User: A lone lysine sits among the mostly hydrophobic residues of a site on the HicB-like antitoxin domain-containing protein from Pseudoramibacter alactolyticus. How does this nanobody meet that site?

Target: MSRQYSYPAVFDIHPTFFTITFPDLPIEPIRFAAEEIAESFDHAATVLGNYISESLIFGTPLPEPTPLTDLPLTSAQKGVMITISEVL

Starting nanobody: QVQLQESGGGLVQAGGSLRLSCAVSGSLFVITRADWYRQAPGKQRELVASLSTLGNANYADSVKGRFTITRDNAKNTVYLQMNSLKPEDTAVYYCHADIFSLDGENGIEDYWGQGTQVTVSS

Backbone model:
């Protein structure tokens, strides 16, 4: 069975690097050089997918995703929904 | 400063093929979704093909089996391969993309190209 999951990710942007966090999930912040933005999307999707797959296997409840409009973003932060498809 | 520029349009006989290109330029960006639209004279702009964030392609019924949307991430370019062209495919074709950039004001923003003319003669 296959389902789509979407969660907001927050990009916290600095001059030469940025970090990605998932405000709804206990995933450690991930750091990237500014030039790695495309790789960061692939990595964020992989990390989210691994977390969701593990949660489904162990029966850990998944929280409702916070809408992007509800995130308290600073001027140095950007929000984007990361969507993945999971199969058990 | 992200910009989309289409190319590859032109005049072609019915049954022929064309490949449209949409080059995305700018710095520190990623294309998250890409689409091709077309607009014939006196008609509304219609979606022709889309390539989702997950990489799934979808097509308008009128072009299924004849058109293929692809992307080349190394070149930041989206393509529309158009085979078995018919006179009713005559239109201006527009590239549209959802793009996340570190330099933008918001998260994902959408961008349009200027369009490229495709004319299919019988």

Reply: All structures and binding effects here are predicted by computation, not measured. Numbering is sequential along each chain, with no antibody scheme.

The lysine is the target's K78, which forms backbone hydrogen bonds with G104 and N106 in the binder's CDR3. In that loop, F100 rests against target F11, I37, F41 and K78, L102 against target I13, F18, A34 and I37, and I108 against target V80. In CDR1, L28 meets target A34, V30 meets A38 and F41, and T32 meets F41. In CDR2, L54 lies on target Q4, T83 and I84. Each trial alters the best binder so far, the parent sequence.

User: What does L28N/N106K do?

Reply: Predicted affinity increases, and this becomes the parent sequence. Where leucine only leaned on target A34, N28 hydrogen-bonds to the backbone of A34 and I37 and lies against E35 and I37. Position 106 loses its hydrogen bond and just grazes target K78. An amide suits exposed backbone, so N28 plausibly supplies the gain, though neither substitution is tested alone.

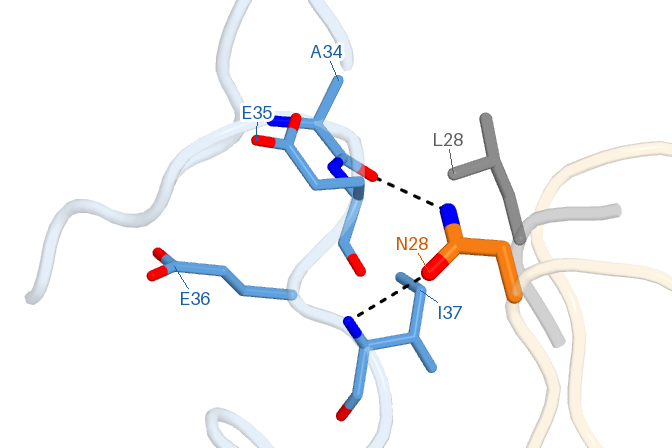
L28N beside target A34, E35, E36 and I37, with the old side chain gray, the new one orange and target residues blue. These views use one predicted model apiece and draw its polar contacts as dashes; the text counts only contacts that most of the models share.

User: And T32M/L102F?

Reply: It ranks far lower. In the parent sequence, T32 touches target F41, and L102 sits among target F11, I13, F18, I37 and K78. Both replacements are larger, but the variant has no reliable predicted placement, so contacts cannot explain the drop.

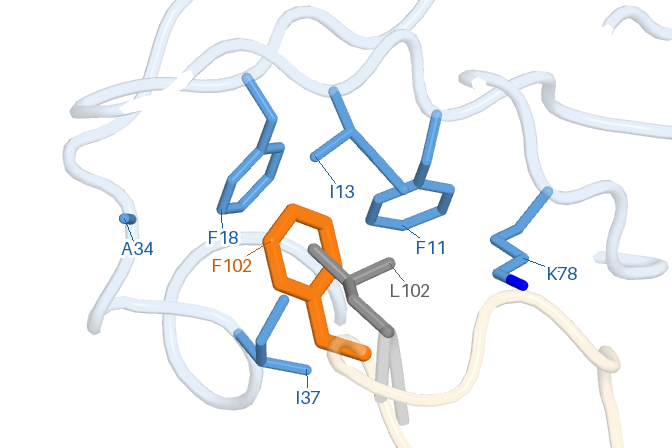
L102F overlaid on the parent pose, with target F11, I13, F18, A34, I37 and K78.

User: How does F29W/I108V fare?

Reply: It is expected to be a much weaker binder. Binder F29 only brushes target I37 and A38, while I108 rests on target V80. With the first enlarged and the second shortened, the binding position becomes uncertain, and this trial cannot separate their effects.

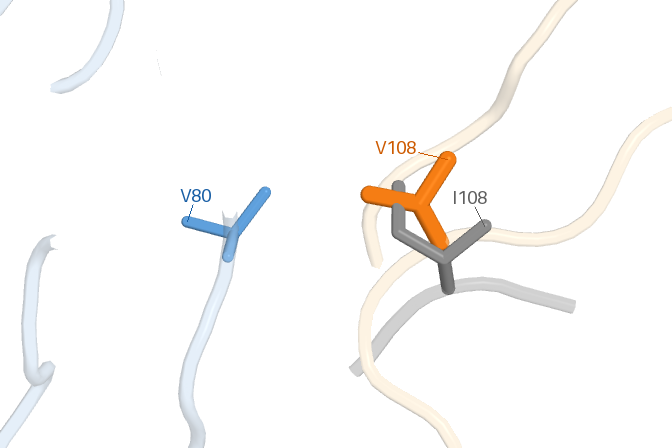
I108V beside target V80.

User: What about V30I/E105Q?

Reply: Predicted affinity decreases. I30 keeps valine's target partners, I37, A38 and F41, but Q105 loses the backbone hydrogen bond that E105 makes with target K78. The binder shifts, parting T32 from target F41 and L102 from K78. Either the added bulk or the loss of negative charge near the lysine could be responsible.

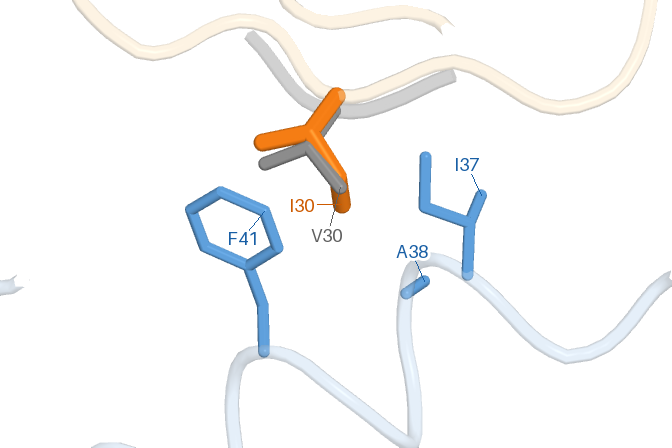
V30I with target I37, A38 and F41.

User: What happens with N28V/L102I?

Reply: The design ranks far lower, with no dependable pose. Valine cannot make the side-chain hydrogen bonds that asparagine offers the backbone of target A34 and I37. Isoleucine branches earlier than leucine, which may alter the fit near target F11, I13 and F18.

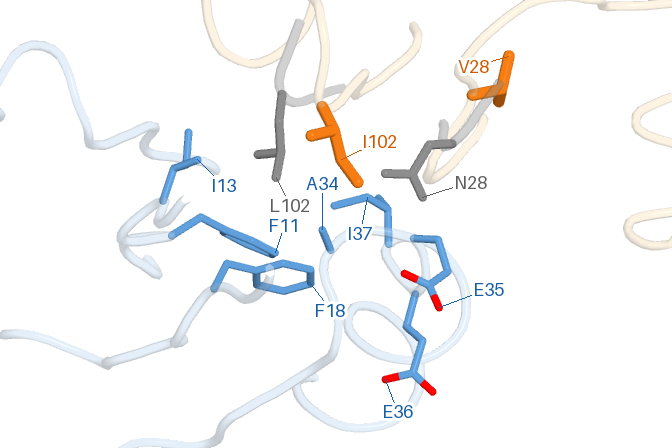
L102I and N28V overlaid on the parent pose, with target F11, I13, F18 and A34 through I37.

User: And L54M/L102W?

Reply: Predicted affinity decreases sharply. A flexible methionine replaces the leucine on target Q4, T83 and I84, and tryptophan may be too large for the space beside target F11, I13 and F18. The modelled complex is too uncertain to show which matters.

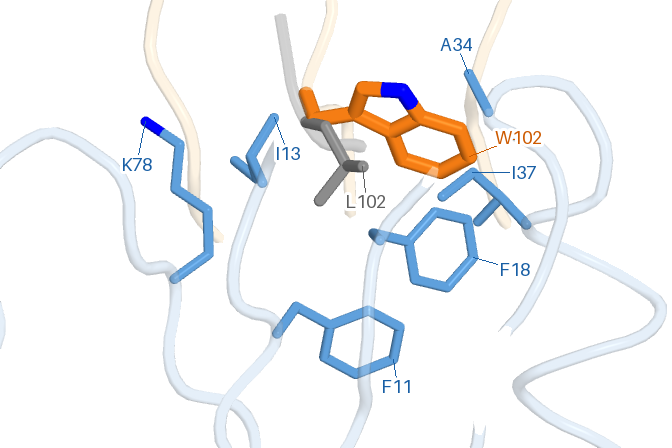
L102W overlaid on the parent pose, with target F11, I13, F18, A34, I37 and K78.

User: What comes of N56K/I108Y?

Reply: A much weaker binder is expected. One substitution adds charge where binder N56 skims target Q4, and the other puts a broad ring where I108 meets target V80. Crowding is possible, but there is no trustworthy pose to confirm it.

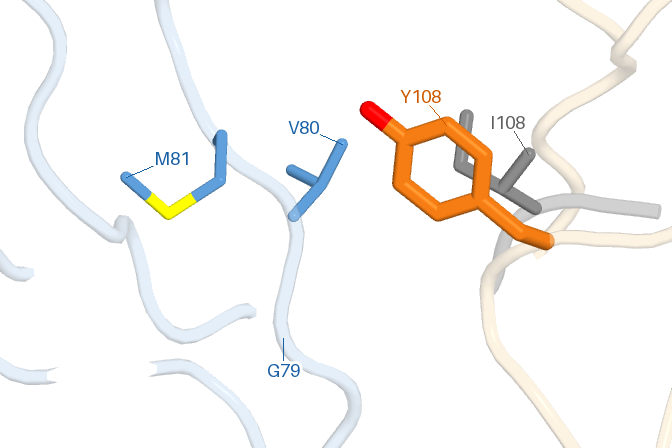
I108Y with target G79, V80 and M81.

User: How about F100Y/E105D?

Reply: This ranks far lower, and its placement is unresolved. Binder F100 is surrounded by target F11, I37, F41, K78 and V80, where an added hydroxyl might be buried without a partner. Aspartate keeps the charge at 105 but shortens a residue that hydrogen-bonds with target K78.

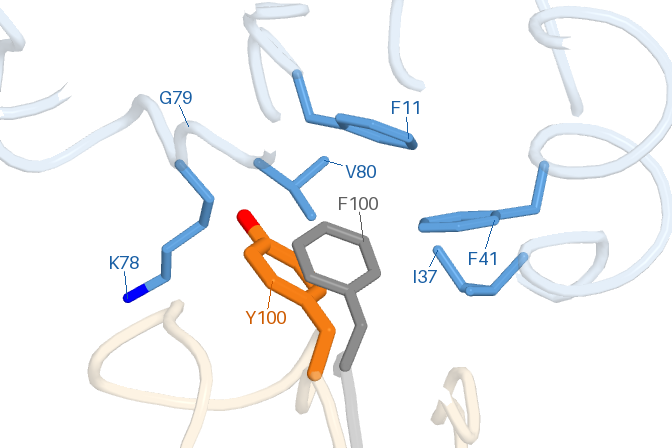
F100Y overlaid on the parent pose, with target F11, I37, F41, K78, G79 and V80.

User: What does L54V/F100M give?

Reply: A large decrease in predicted affinity, without a settled pose. Valine has less reach toward target Q4, T83 and I84, and methionine lacks the flat ring that lies against target F11 and F41. Either could loosen the hydrophobic fit.

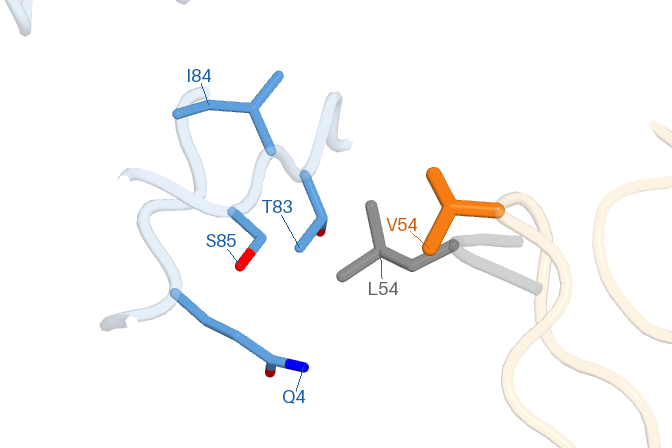
L54V overlaid on the parent pose, with target Q4, T83, I84 and S85.

User: And L102E alone?

Reply: It ranks far lower, and here a single substitution is responsible. The leucine's target neighbours include F11, I13, F18 and I37. No reliable pose emerges for glutamate, but burying a charge among them is probably costly, even with K78 nearby.

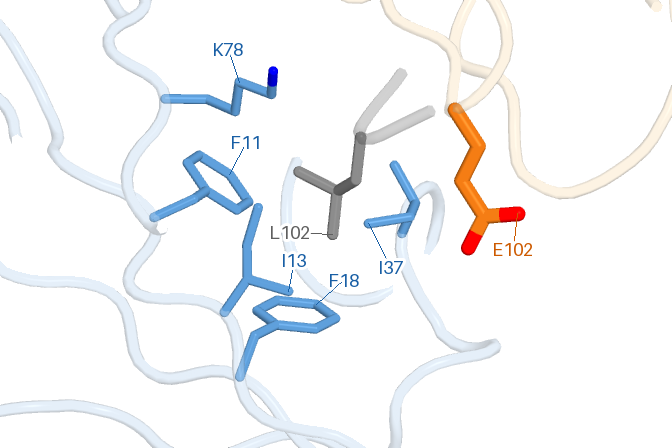
L102E overlaid on the parent pose, with target F11, I13, F18, I37 and K78.

User: What about L102S/E105Q?

Reply: It is expected to be a far weaker binder, and it cannot be placed with confidence. Small, polar serine would probably leave the leucine's hydrophobic pocket unfilled, while glutamine again removes the charge near target K78.

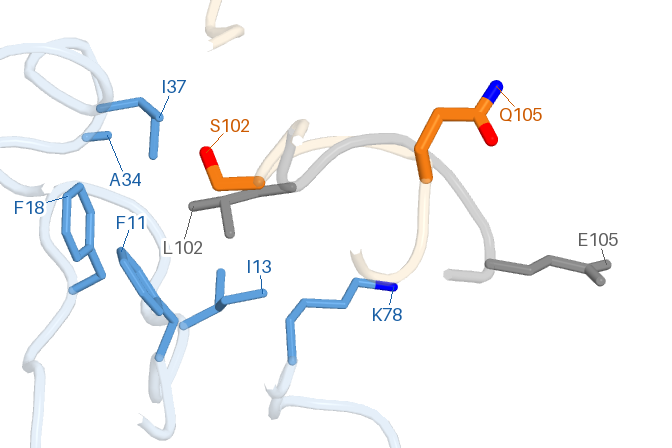
L102S and E105Q overlaid on the parent pose, with target F11, I13, F18, A34, I37 and K78.

User: How does L102F/D103L do?

Reply: It ranks higher and becomes the parent sequence. F102 keeps leucine's contacts with target F11, I13, F18 and I37, giving up K78. L103 grazes that lysine, where aspartate had no lasting contact. A phenyl ring plausibly suits the pocket's two phenylalanines. However, L102F also appears in the much lower-ranked T32M/L102F, so its companion substitution seems to matter.

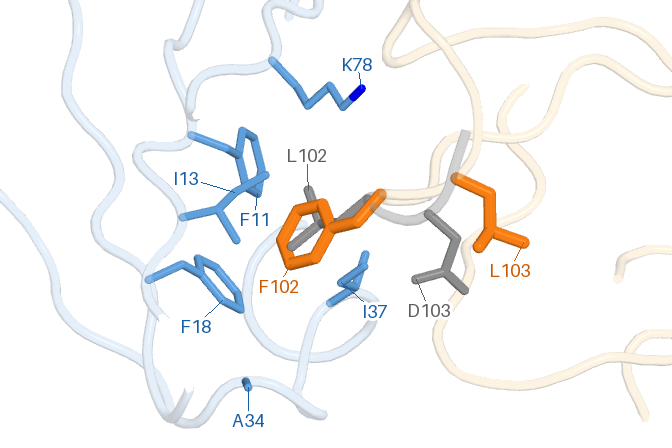
L102F and D103L with target F11, I13, F18, A34, I37 and K78.

User: And V30L/E105V?

Reply: Predicted affinity decreases. The binder adopts a different pose, with position 30 leaving target F41 for I37 and K78, and V105 losing the backbone hydrogen bond with K78. As in V30I/E105Q, enlarging 30 and replacing E105 come together, so the cause stays open.

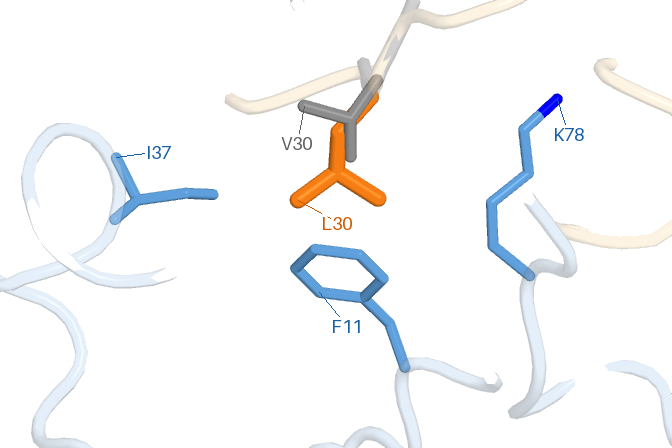
V30L with target F11, I37 and K78, the old binder overlaid on the new pose.

User: What does I108V do by itself?

Reply: It is expected to be a stronger binder, and it is carried forward. Valine still rests on target V80 with one carbon fewer, while binder L54 loses a contact with target S85. These contacts do not explain the gain. The result casts suspicion on F29W in the earlier pair, although the parent sequence has since changed.

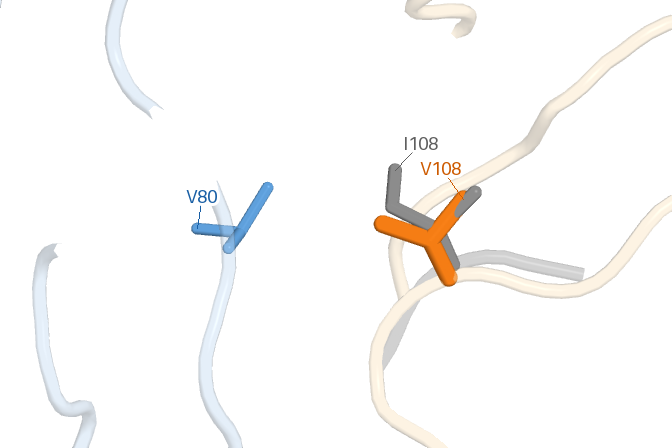
I108V next to target V80.

User: What happens with T32M/T53L?

Reply: Predicted affinity increases, and both substitutions join the parent sequence. T32 by now only brushes target F41, whereas the longer methionine settles against both F41 and V80. L53 lightly touches target F41, where threonine had no stable contact. Fuller cover of this hydrophobic surface is the likely benefit, though the pair shares the credit.

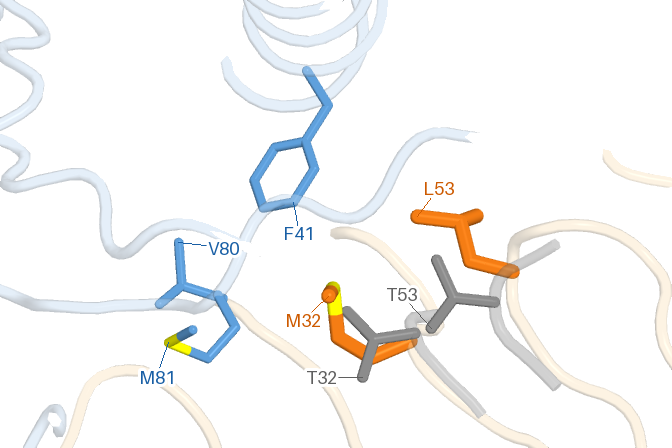
T32M and T53L with target F41, V80 and M81.

User: How about F100I/S101I?

Reply: That ranks far lower. In a changed pose, I100 reaches just target I37 and A38, losing the ring's contacts with F11, F41, K78 and V80. I101 also loses serine's slight contact with target I37 and K78. Isoleucine probably cannot span the surface that phenylalanine covers.

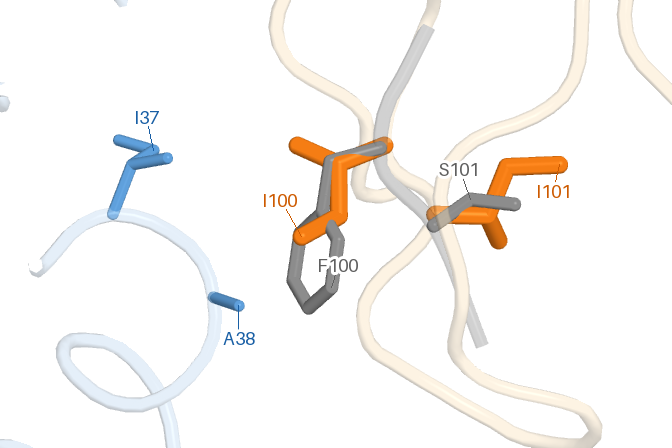
F100I and S101I with target I37 and A38, the old binder overlaid on the new pose.

User: And N56G/F102L?

Reply: Predicted affinity decreases greatly. G56 loses a faint contact with target Q4, yet L102 keeps target F11, I13, F18 and I37 and regains K78, and binder L53 sits more fully on target F41. The contacts leave the drop unexplained. Lost aromatic packing or a more flexible CDR2 could contribute.

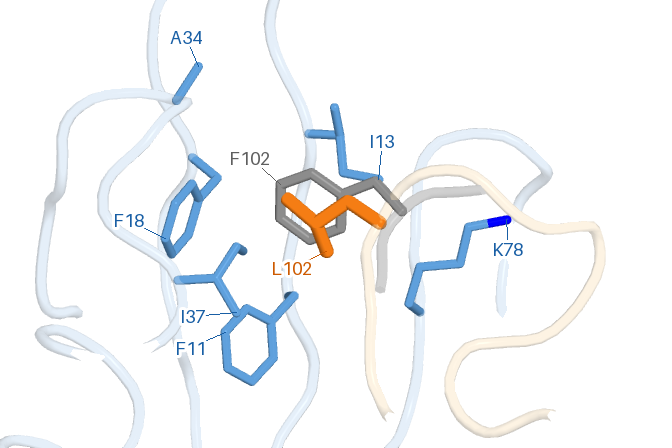
F102L with target F11, I13, F18, A34, I37 and K78.

User: What does L54M/G104R do?

Reply: It is expected to be a much weaker binder. Position 54 moves from target Q4 and I84 to A34, R104 loses glycine's backbone hydrogen bond with target K78, and binder M32 leaves target V80. Arginine might distort the loop or repel the lysine, but methionine's part is not isolated.

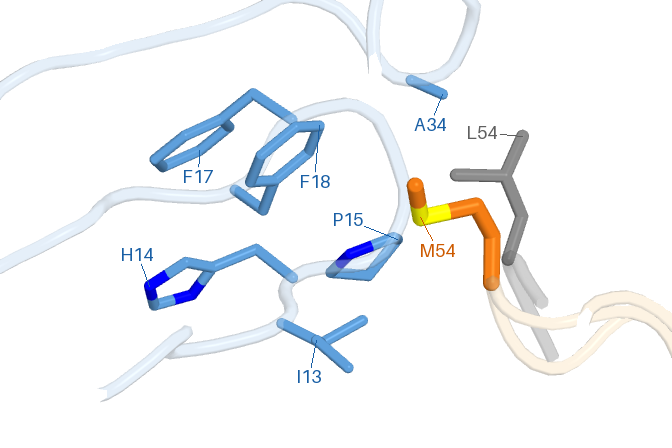
L54M with target I13, H14, P15, F17, F18 and A34, the old binder overlaid on the new pose.

User: Which design is best overall, and what does this target want?

Reply: The design carrying L28N/T32M/T53L/L102F/D103L/N106K/I108V ranks far higher than the start and has a confidently predicted interface.

Final nanobody: QVQLQESGGGLVQAGGSLRLSCAVSGSNFVIMRADWYRQAPGKQRELVASLSLLGNANYADSVKGRFTITRDNAKNTVYLQMNSLKPEDTAVYYCHADIFSFLGEKGVEDYWGQGTQVTVSS

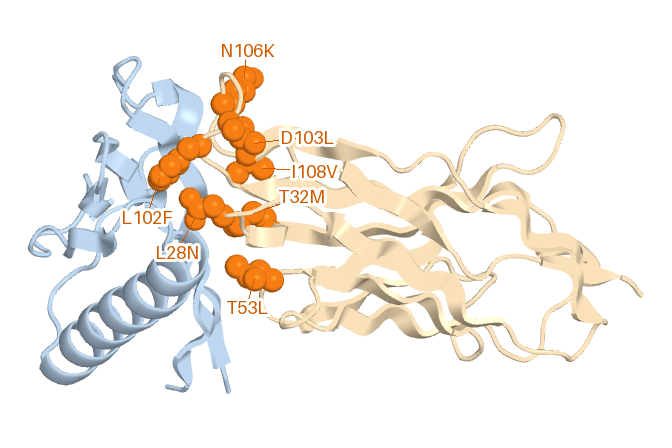
The whole final complex, with the target pale blue, the binder pale orange and side chains that differ from the start as orange spheres.

The predictions favor a hydrophobic core built on two binder phenylalanines: F100 against target F11, I37, F41, K78 and V80, and F102 against target F11, I13, F18 and I37. Around it, they favor compact valines at 30 and 108, a methionine at 32 reaching target F41 and V80, and a leucine at 54 on target Q4 and I84. Hydrogen bonds hold the edges, linking binder N28 to the backbone of target A34 and I37, and binder G104 and E105 to target K78.

The clearest thing to avoid is a negative charge at 102. Designs that replace F100, L54, G104 or E105, enlarge 30 or 108, or put serine, isoleucine or tryptophan at 102 also rank lower. Those warnings come from paired substitutions, and context matters: T32M and L102F rank far lower when introduced together, yet both belong to the best design.